# Nanobody mutations against an EthD domain-containing protein

The target is an EthD domain-containing protein from Paraburkholderia sacchari.

Target sequence: MFTAVILMKRKDGTTREEFLDYYRDRHGPLMVTLMKDKGLVSYEHFPLNLDAYPGLHLSPEAKEWDAVSIYTYESQQKCEECWSIPEVIVDSQNFMNQTTMITIPVDRRMVFP

Starting nanobody binder, numbered sequentially along the chain: QVQLVESGGGLVQPRGSLRLSCAASGFEVRLFNMSWYRQAPGKEREMVSTIESEGGEINYSDSVKGRFTISRDNAKNTVYLHMNSLKPEDTAVYYCNARGPMLSPWGQGTQVTVSS

In silico complex, binder last:
Amino acid sequence: MFTAVILMKRKDGTTREEFLDYYRDRHGPLMVTLMKDKGLVSYEHFPLNLDAYPGLHLSPEAKEWDAVSIYTYESQQKCEECWSIPEVIVDSQNFMNQTTMITIPVDRRMVFP
Amino acid sequence: QVQLVESGGGLVQPRGSLRLSCAASGFEVRLFNMSWYRQAPGKEREMVSTIESEGGEINYSDSVKGRFTISRDNAKNTVYLHMNSLKPEDTAVYYCNARGPMLSPWGQGTQVTVSS
């Protein structure tokens, strides 16, 4: 299993609403179509919700970001194959800033449930 | 399997010229931001030049601007660094890097030595 956490910012000149709509309605389904039979195990969206928690300690750096994605693949090689598909790369450019995207490989642990 | 392989390094005289090549496999260089970095002994790795994915910008560090030229050949899936007016301070291991949305592979590096 190979899991990566992705931090992303919206494409310059777009609103957060435009970004989140494209992410949910276009990008997410397309990534599933392209990857589900190529070793994708799970794919999760976490739009940031920075305004919903009054009183919560929020780092100023969190305000730079718009969403988190978590991809899990059968292996690192399967992830690399998926992210070499031209349509994956081109569609990512349609709604997010690829230059500032951060990829963080993680060891996934299910502590609870 | 994604891979980058640099070649074309060597020993060259001051004011000489050299062309480095970075051949890619497993992905299309036109879709990635391709960069050359260098690392001299005892120094941190530093950016030399970047050519952004197709349709984007080319950038150079101040130390090489006007002397080095980066280019991309999509048909050969290769990025080049043409180095002119070489100086002893250009002596370093030169590395190729690709940056896509997910992947950021590095080459193993090629040594460039400018005799003083």
């Amino acid at each position: 299993m190979f899991t990566a956490v992705i931090l992303m910012k919206r494409k310059d000149g777009t609103t957060r609403e435009e970004f989140l709509d494209y992410y949910r309605d276009r990008h997410g389904p397309l990534m599933v179509t392209l990857m589900k039979d190529k070793g994708l195990v799970s794919y999760e969206h976490f739009p940031l919700n920075l305004d919903a928690y009054p009183g919560l300690h929020l780092s100023p750096e969190a305000k730079e970001w718009d969403a988190v994605s978590i991809y899990t693949y059968e292996s690192q090689q399967k992830c690399e194959e998926c992210w070499s598909i031209p349509e994956v790369i081109v569609d990512s450019q349609n709604f997010m800033n690829q230059t500032t995207m951060i990829t963080i490989p993680v060891d996934r642990r299910m502590v609870f449930p | 399997q994604v891979q980058l392989v640099e070649s074309g390094g060597g020993l060259v005289q001051p004011r000489g010229s050299l062309r480095l090549s970075c051949a890619a496999s497993g992905f299309e260089v036109r879709l990635f931001n391709m960069s050359w970095y260098r690392q001299a002994p005892g120094k941190e790795r530093e950016m030399v030049s970047t050519i952004e994915s197709e349709g984007g910008e080319i950038n150079y560090s101040d130390s090489v601007k006007g002397r080095f030229t980066i280019s991309r050949d999509n048909a050969k899936n290769t990025v080049y660094l043409h180095m002119n007016s070489l100086k002893p301070e250009d002596t370093a291991v030169y590395y190729c890097n690709a940056r896509g949305p997910m992947l950021s592979p590095w080459g193993q590096g090629t040594q460039v030595t400018v005799s003083s």

Nothing here is measured experimentally; all structures and binding effects are computed predictions.

## Design 1: W32, G101 and V103

On the matter of changing binder F to W at position 32, P to G at 101 and L to V at 103, predicted binding suffers. In the starting sequence, CDR1 residue F32 rests on target I89, while in CDR3, P101 meets target W83, I89, Q98 and M101, and L103 meets target E80 and W83. The mutant has no reliable placement, possibly because smaller CDR3 residues cover less of this surface. The start remains the parent sequence.

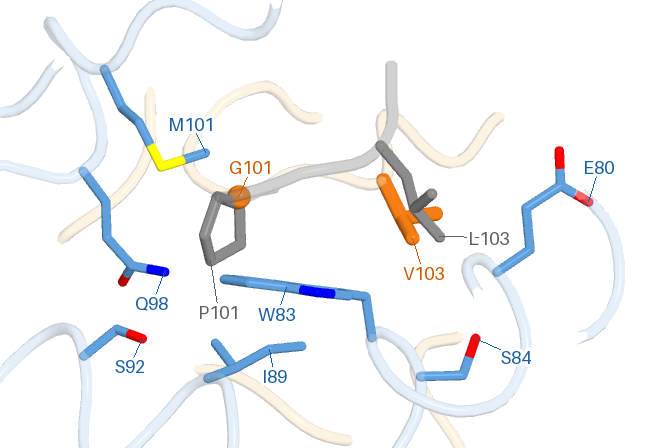
Binder P to G at 101 and L to V at 103 near target W83 and I89, with old side chains gray, new ones orange and target residues blue. These views use one predicted model apiece and draw its polar contacts as dashes; the text goes by what most predictions agree on, which may be fewer bonds.

## Design 2: L27 and E102

The predicted effect of F to L at position 27 and M to E at 102 is strongly negative. Binder F27 only grazes target S84, but M102 lies against target I6, C79, W83 and T103. No dependable complex emerges. A carboxylate would plausibly be costly in this largely nonpolar pocket, where it must shed water.

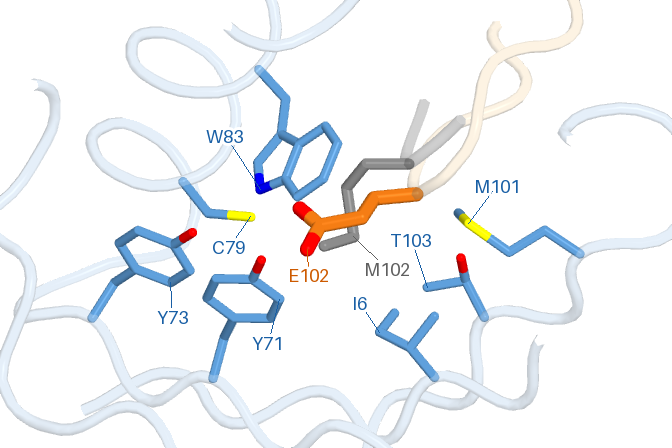
Binder M to E at 102, overlaid on the parent's pose, with target I6, C79 and W83.

## Design 3: L27, Y99 and F102

With F to L at position 27, R to Y at 99 and M to F at 102, the binder appears in the model to bind less tightly. Binder F102 keeps the methionine's partners and adds target A4, and L27 still grazes target S84. Binder Y99 loses the arginine's faint contact with target T99 and M101. In CDR1, L31 gains target V90 while F32 leaves target I89. These mixed changes do not clearly explain the decline.

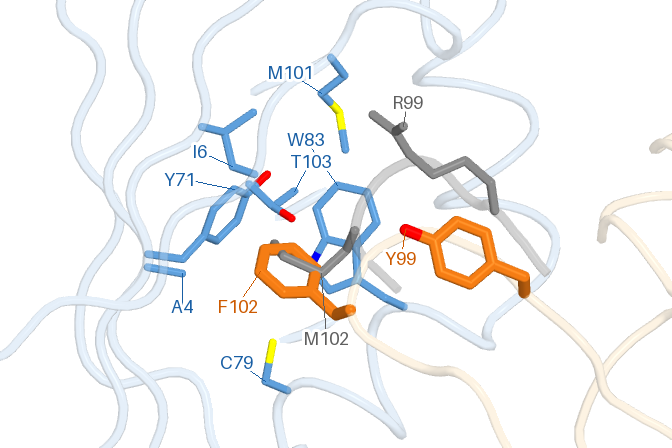
Binder M to F at 102 and R to Y at 99, with target A4, I6 and W83.

## Design 4: H53 and M103

Modeling suggests that, upon changing S to H at position 53 and L to M at 103, the binder roughly retains its affinity. In CDR2, H53 rests against target Q93, which serine only brushes. Binder M103 keeps target E80 but trades W83 for S84. Target T103 gains a backbone hydrogen bond from binder P101 and loses contact with binder M102. The gains and losses may cancel, and neither mutation is kept.

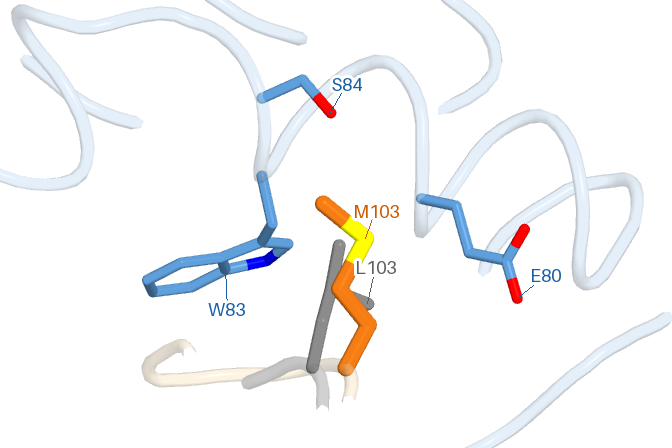
Binder L to M at 103 beside target E80, W83 and S84.

## Design 5: T27 and W102

When F to T at position 27 and M to W at 102 are introduced, the predicted complex is essentially no different in strength. Binder T27 hydrogen-bonds to the backbone of target S84, which binder V2 now also touches. Binder W102 keeps target I6 and W83 but exchanges C79 and T103 for Y71, V88, S92 and M101, while binder P101 loses target W83. The pocket seems to admit a large ring at the cost of existing contacts. The parent sequence stands.

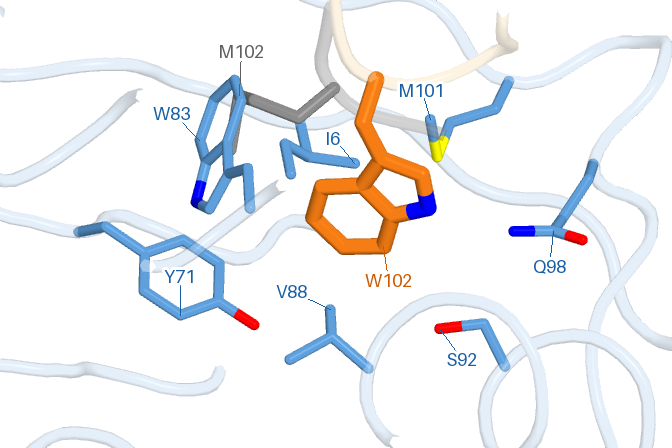
Binder M to W at 102 among target I6, Y71, W83 and V88.

## Design 6: G32, F99 and M103

Changing F to G at position 32, R to F at 99 and L to M at 103 seems to hurt predicted binding severely. The model finds no convincing arrangement. Binder M103 is tolerated in design 4, so suspicion falls on the other two mutations: G32 removes the ring covering target I89, and F99 replaces a charged side chain near target T99 with a nonpolar one.

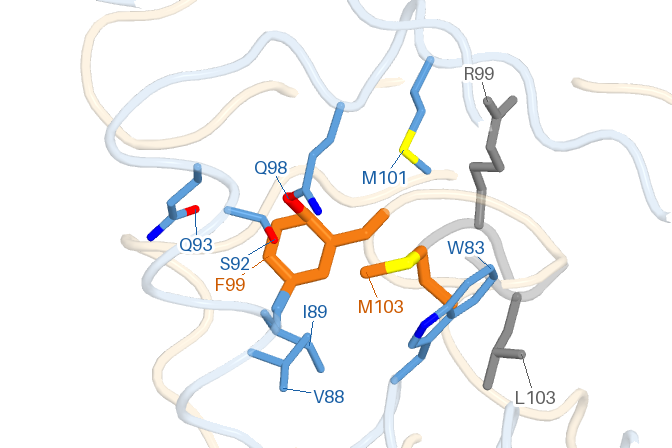
Binder L to M at 103 and R to F at 99, with target W83, I89 and Q98.

## Design 7: R27, G53 and G99

On the matter of F to R at position 27, S to G at 53 and R to G at 99, predicted binding suffers greatly. The original residues only skim the target, at S84, at Q93, and at T99 and M101, respectively. Lost contacts therefore hardly explain why the mutant finds no settled position. Two new glycines may loosen the loops.

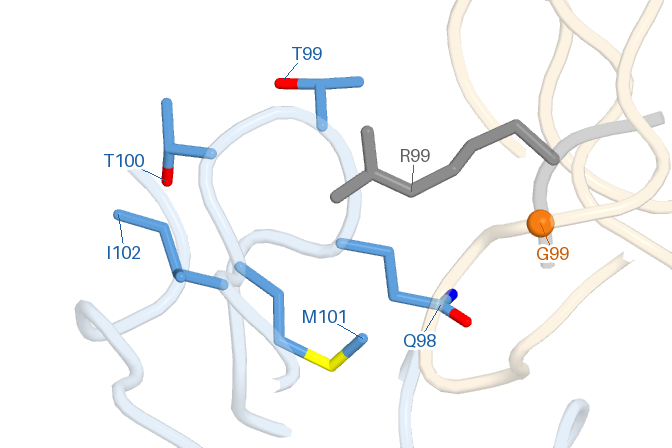
Binder R to G at 99 near target Q98, T99 and M101.

## Design 8: I27, D53 and P103

The computed effect of F to I at position 27, S to D at 53 and L to P at 103 is sharply negative, and the binding geometry is uncertain. Proline restricts the backbone and lacks leucine's reach toward target E80 and W83. That could disturb CDR3, although the other two mutations may contribute.

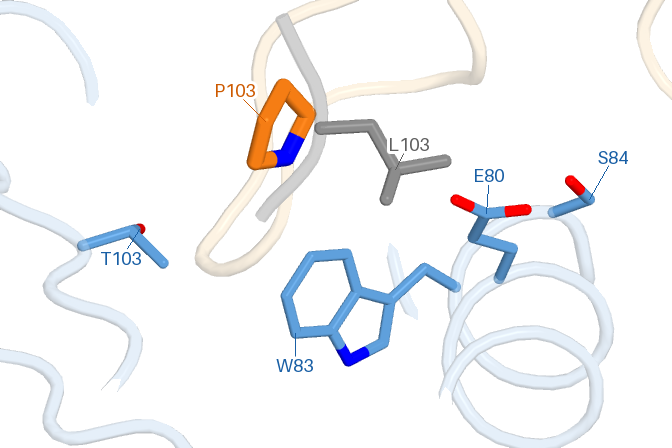
Binder L to P at 103 beside target E80 and W83.

## Design 9: H32, M100 and F103

With F to H at position 32, G to M at 100 and L to F at 103, the binder is predicted to bind more tightly. Binder H32 preserves the ring contact with target I89. Binder M100 reaches target S84, whereas glycine has no steady partner, and F103 lies against target E80, though no longer W83. Binder P101 adds a backbone hydrogen bond to target T103. Broader coverage of the target helix may account for the gain. All three mutations enter the parent sequence.

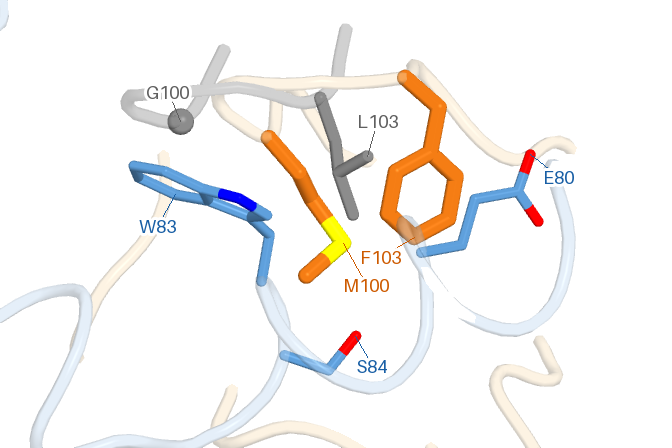
Binder L to F at 103 and G to M at 100, with target E80, W83 and S84.

## Design 10: S101 and L103

Modeling suggests that, upon changing P to S at position 101 and F to L at 103, the binder loses much of its affinity. No reliable complex forms. Leucine serves at 103 in the starting sequence, making serine the likelier cause: it is small and polar where proline offers a nonpolar surface to target W83 and I89.

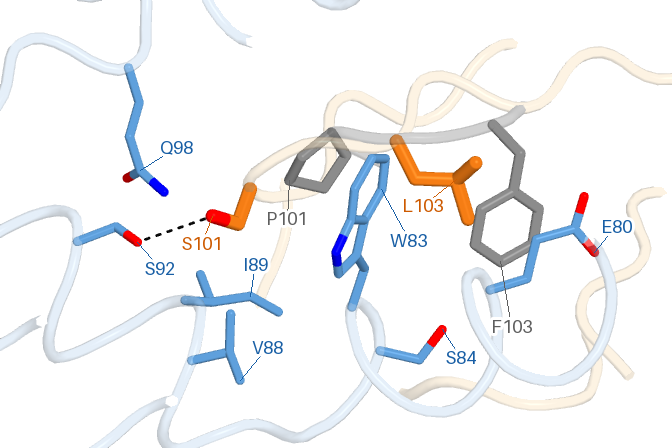
Binder P to S at 101 and F to L at 103, with target E80, W83 and I89.

## Design 11: T26 and Y31

When G to T at position 26 and L to Y at 31 are introduced, the modeled complex is weaker. Binder T26 brushes target S84 as glycine does, and Y31 keeps leucine's partners, target P86, I89 and V90. Binder R99 even gains a hydrogen bond to the backbone of target T99. The contacts leave the loss unexplained.

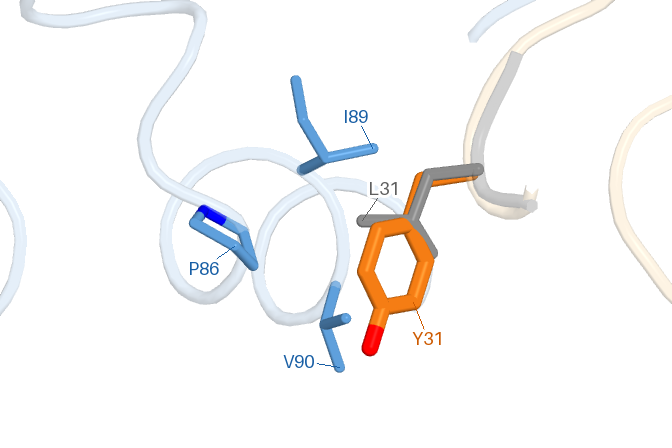
Binder L to Y at 31 against target P86, I89 and V90.

## Design 12: A26, G101 and V103

Changing G to A at position 26, P to G at 101 and F to V at 103 seems to hurt badly in the prediction. Binder position 26 is peripheral, but the CDR3 mutations remove bulk facing target E80, W83 and I89. As with the same pair in design 1, the binder cannot be placed with confidence.

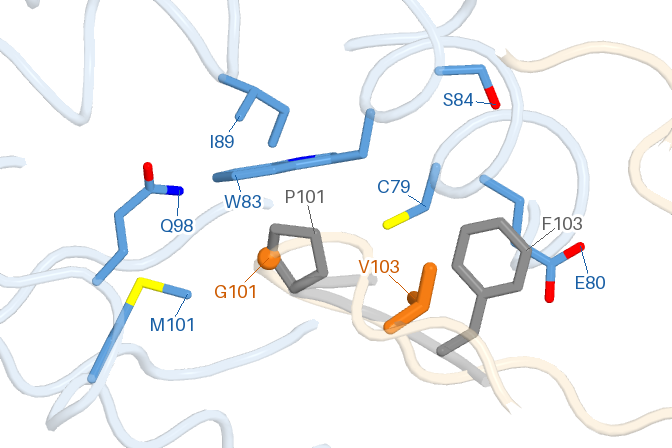
Binder P to G at 101 and F to V at 103, with target E80, W83 and I89.

## Design 13: H28, F31 and N101

On the matter of E to H at position 28, L to F at 31 and P to N at 101, computed binding suffers heavily. In the parent sequence, E28 and L31 share target P86, and L31 also covers target I89 and V90. The mutant has no well-defined pose. A polar amide may suit target W83 and I89 poorly, but the CDR1 mutations could matter as well.

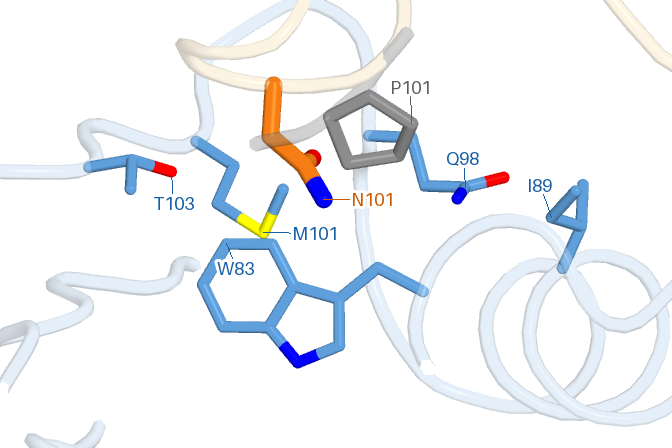
Binder P to N at 101 near target W83, I89 and Q98.

## Design 14: I27 and V101

The effect of F to I at position 27 and P to V at 101 on predicted binding is strongly negative, with no trustworthy pose. In this parent sequence, F27 rests on target S84 and P101 on target W83 and I89. Both replacements are nonpolar, so hydrophobicity alone appears insufficient; branching next to the backbone may fit poorly at either site.

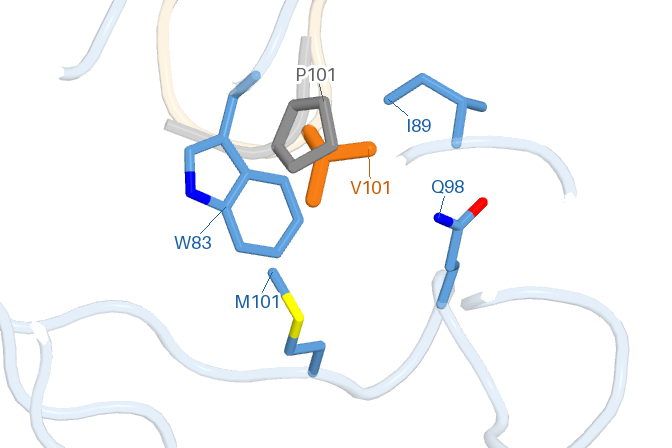
Binder P to V at 101 near target W83, I89 and M101.

## Design 15: A53, D99 and M101

With S to A at position 53, R to D at 99 and P to M at 101, the binder appears to bind more tightly in the model. Binder M101 keeps target W83 and I89 and extends to target S92, M96, Q98 and M101, although proline's backbone bond to target T103 is gone. A long, flexible side chain plausibly fills this recess better. Binder A53 and D99 lightly touch target Q93 and Q98, respectively, where their predecessors have no steady contact.

Elsewhere, binder L31 gains a backbone hydrogen bond to target Q93 but leaves I89, binder F103 gains target W83, and binder E28 leaves target P86. The three mutations pass together into the parent sequence.

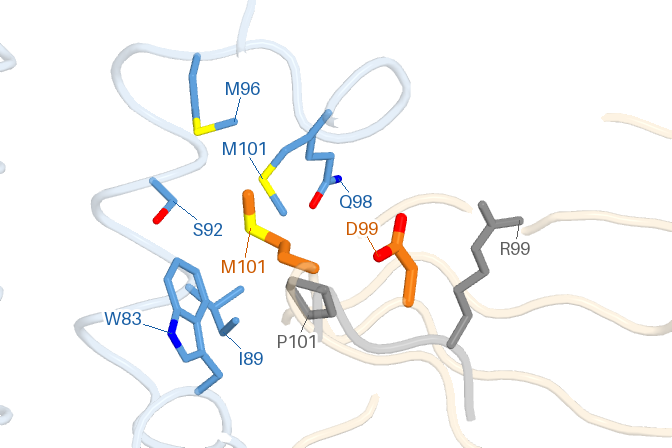
Binder P to M at 101 and R to D at 99, with target W83, I89, M96 and Q98.

## Design 16: F32 and W101

Modeling suggests that, upon changing H to F at position 32 and M to W at 101, the binder loses considerable affinity. Binder F32 still meets target I89. Binder W101 gains target Q93 but gives up W83 and M96, while binder L31 loses its hydrogen bond and F103 leaves target W83. The rigid indole may be too broad to seat as methionine does, displacing its neighbors.

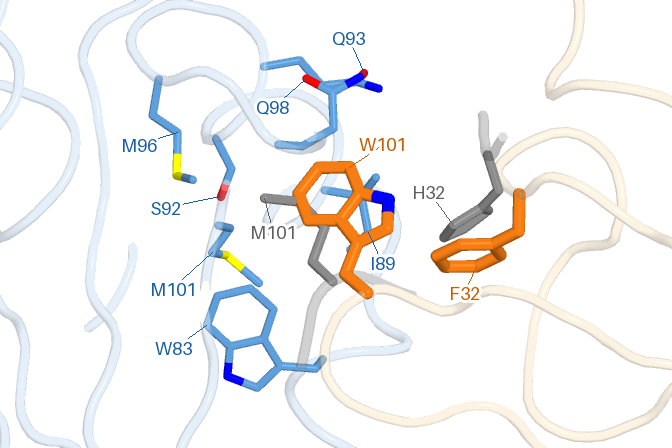
Binder M to W at 101 and H to F at 32, with target W83, I89, Q93 and M96.

## Design 17: R31 and E99

When L to R at position 31 and D to E at 99 are introduced, the predicted complex is much weaker and its geometry unresolved. Arginine brings a charge to the nonpolar patch of target P86 and V90 that leucine covers. This seems the more disruptive mutation, although lengthening the acid beside target Q98 could also count.

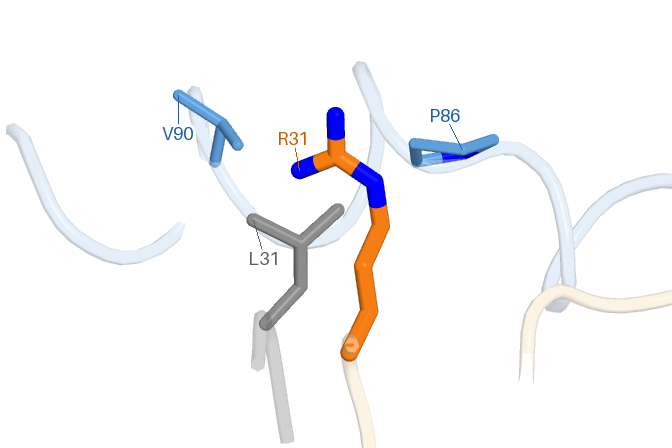
Binder L to R at 31 beside target P86 and V90.

## Design 18: Y33 and S57

Changing N to Y at position 33 and E to S at 57 seems to help predicted binding. In CDR1, Y33 lies against target Q98 and T99, which asparagine only skims, and binder M102 gains target M101. Position 57 in CDR2 has no steady contact before or after. The ring's broader surface is a plausible explanation, though removing the charge at 57 may contribute. Both mutations join the parent sequence.

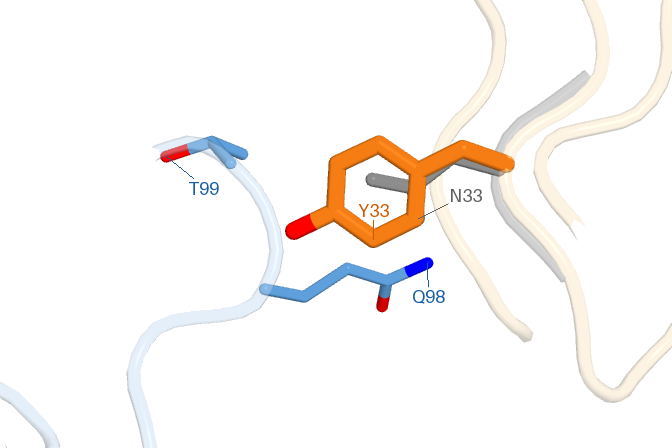
Binder N to Y at 33 against target Q98 and T99.

## Design 19: E33, G99 and P103

On the matter of Y to E at position 33, D to G at 99 and F to P at 103, modeled binding suffers severely. The mutations remove the ring on target Q98 and T99, the hydrogen bond that binder D99 now makes to target Q98, and the ring on target E80 and W83. No credible pose remains, and the parent sequence is retained.

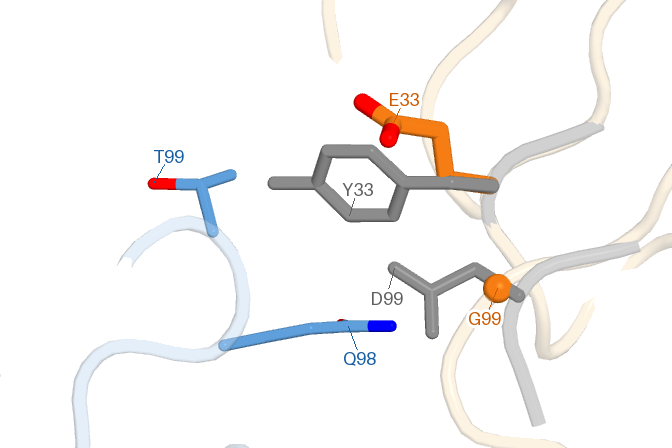
Binder Y to E at 33 and D to G at 99, overlaid on the parent's pose, with target Q98 and T99.

## Final sequence and target preferences

Design 18 is the best overall, with a confidently modeled interface and far better predicted binding than the start.

Final sequence: QVQLVESGGGLVQPRGSLRLSCAASGFEVRLHYMSWYRQAPGKEREMVSTIEAEGGSINYSDSVKGRFTISRDNAKNTVYLHMNSLKPEDTAVYYCNADMMMFSPWGQGTQVTVSS

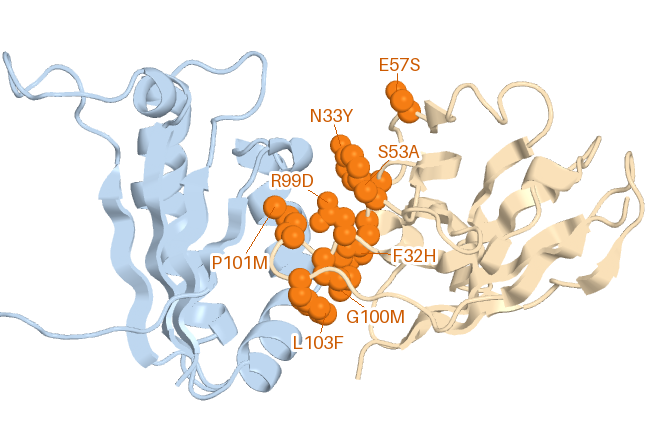
The whole final complex, with the target pale blue, the binder pale orange and side chains that differ from the start as orange spheres.

Because every design combines mutations, preferences at single positions are inferences. The predictions favor a hydrophobic CDR3 stretch built around target W83. Binder M101 reaches from W83 and I89 to M96, and binder M102 enters the pocket of target I6, C79 and W83. Flexible methionine suits both sites, although tryptophan is tolerated at 102. On either side, binder M100 covers target S84, and F103 covers target E80 and W83.

Around this core, the predictions favor leucine at binder position 31 against target P86 and V90, a modest ring such as histidine at 32 against target I89, tyrosine at 33 over target Q98 and T99, and aspartate at 99 to hydrogen-bond with target Q98.

They disfavor designs with charge at binder positions 31 or 102, aromatic rings at 31, or glycine at 32 or 99. The same holds for valine or proline at 103, and for glycine, small polar residues, valine or tryptophan at 101.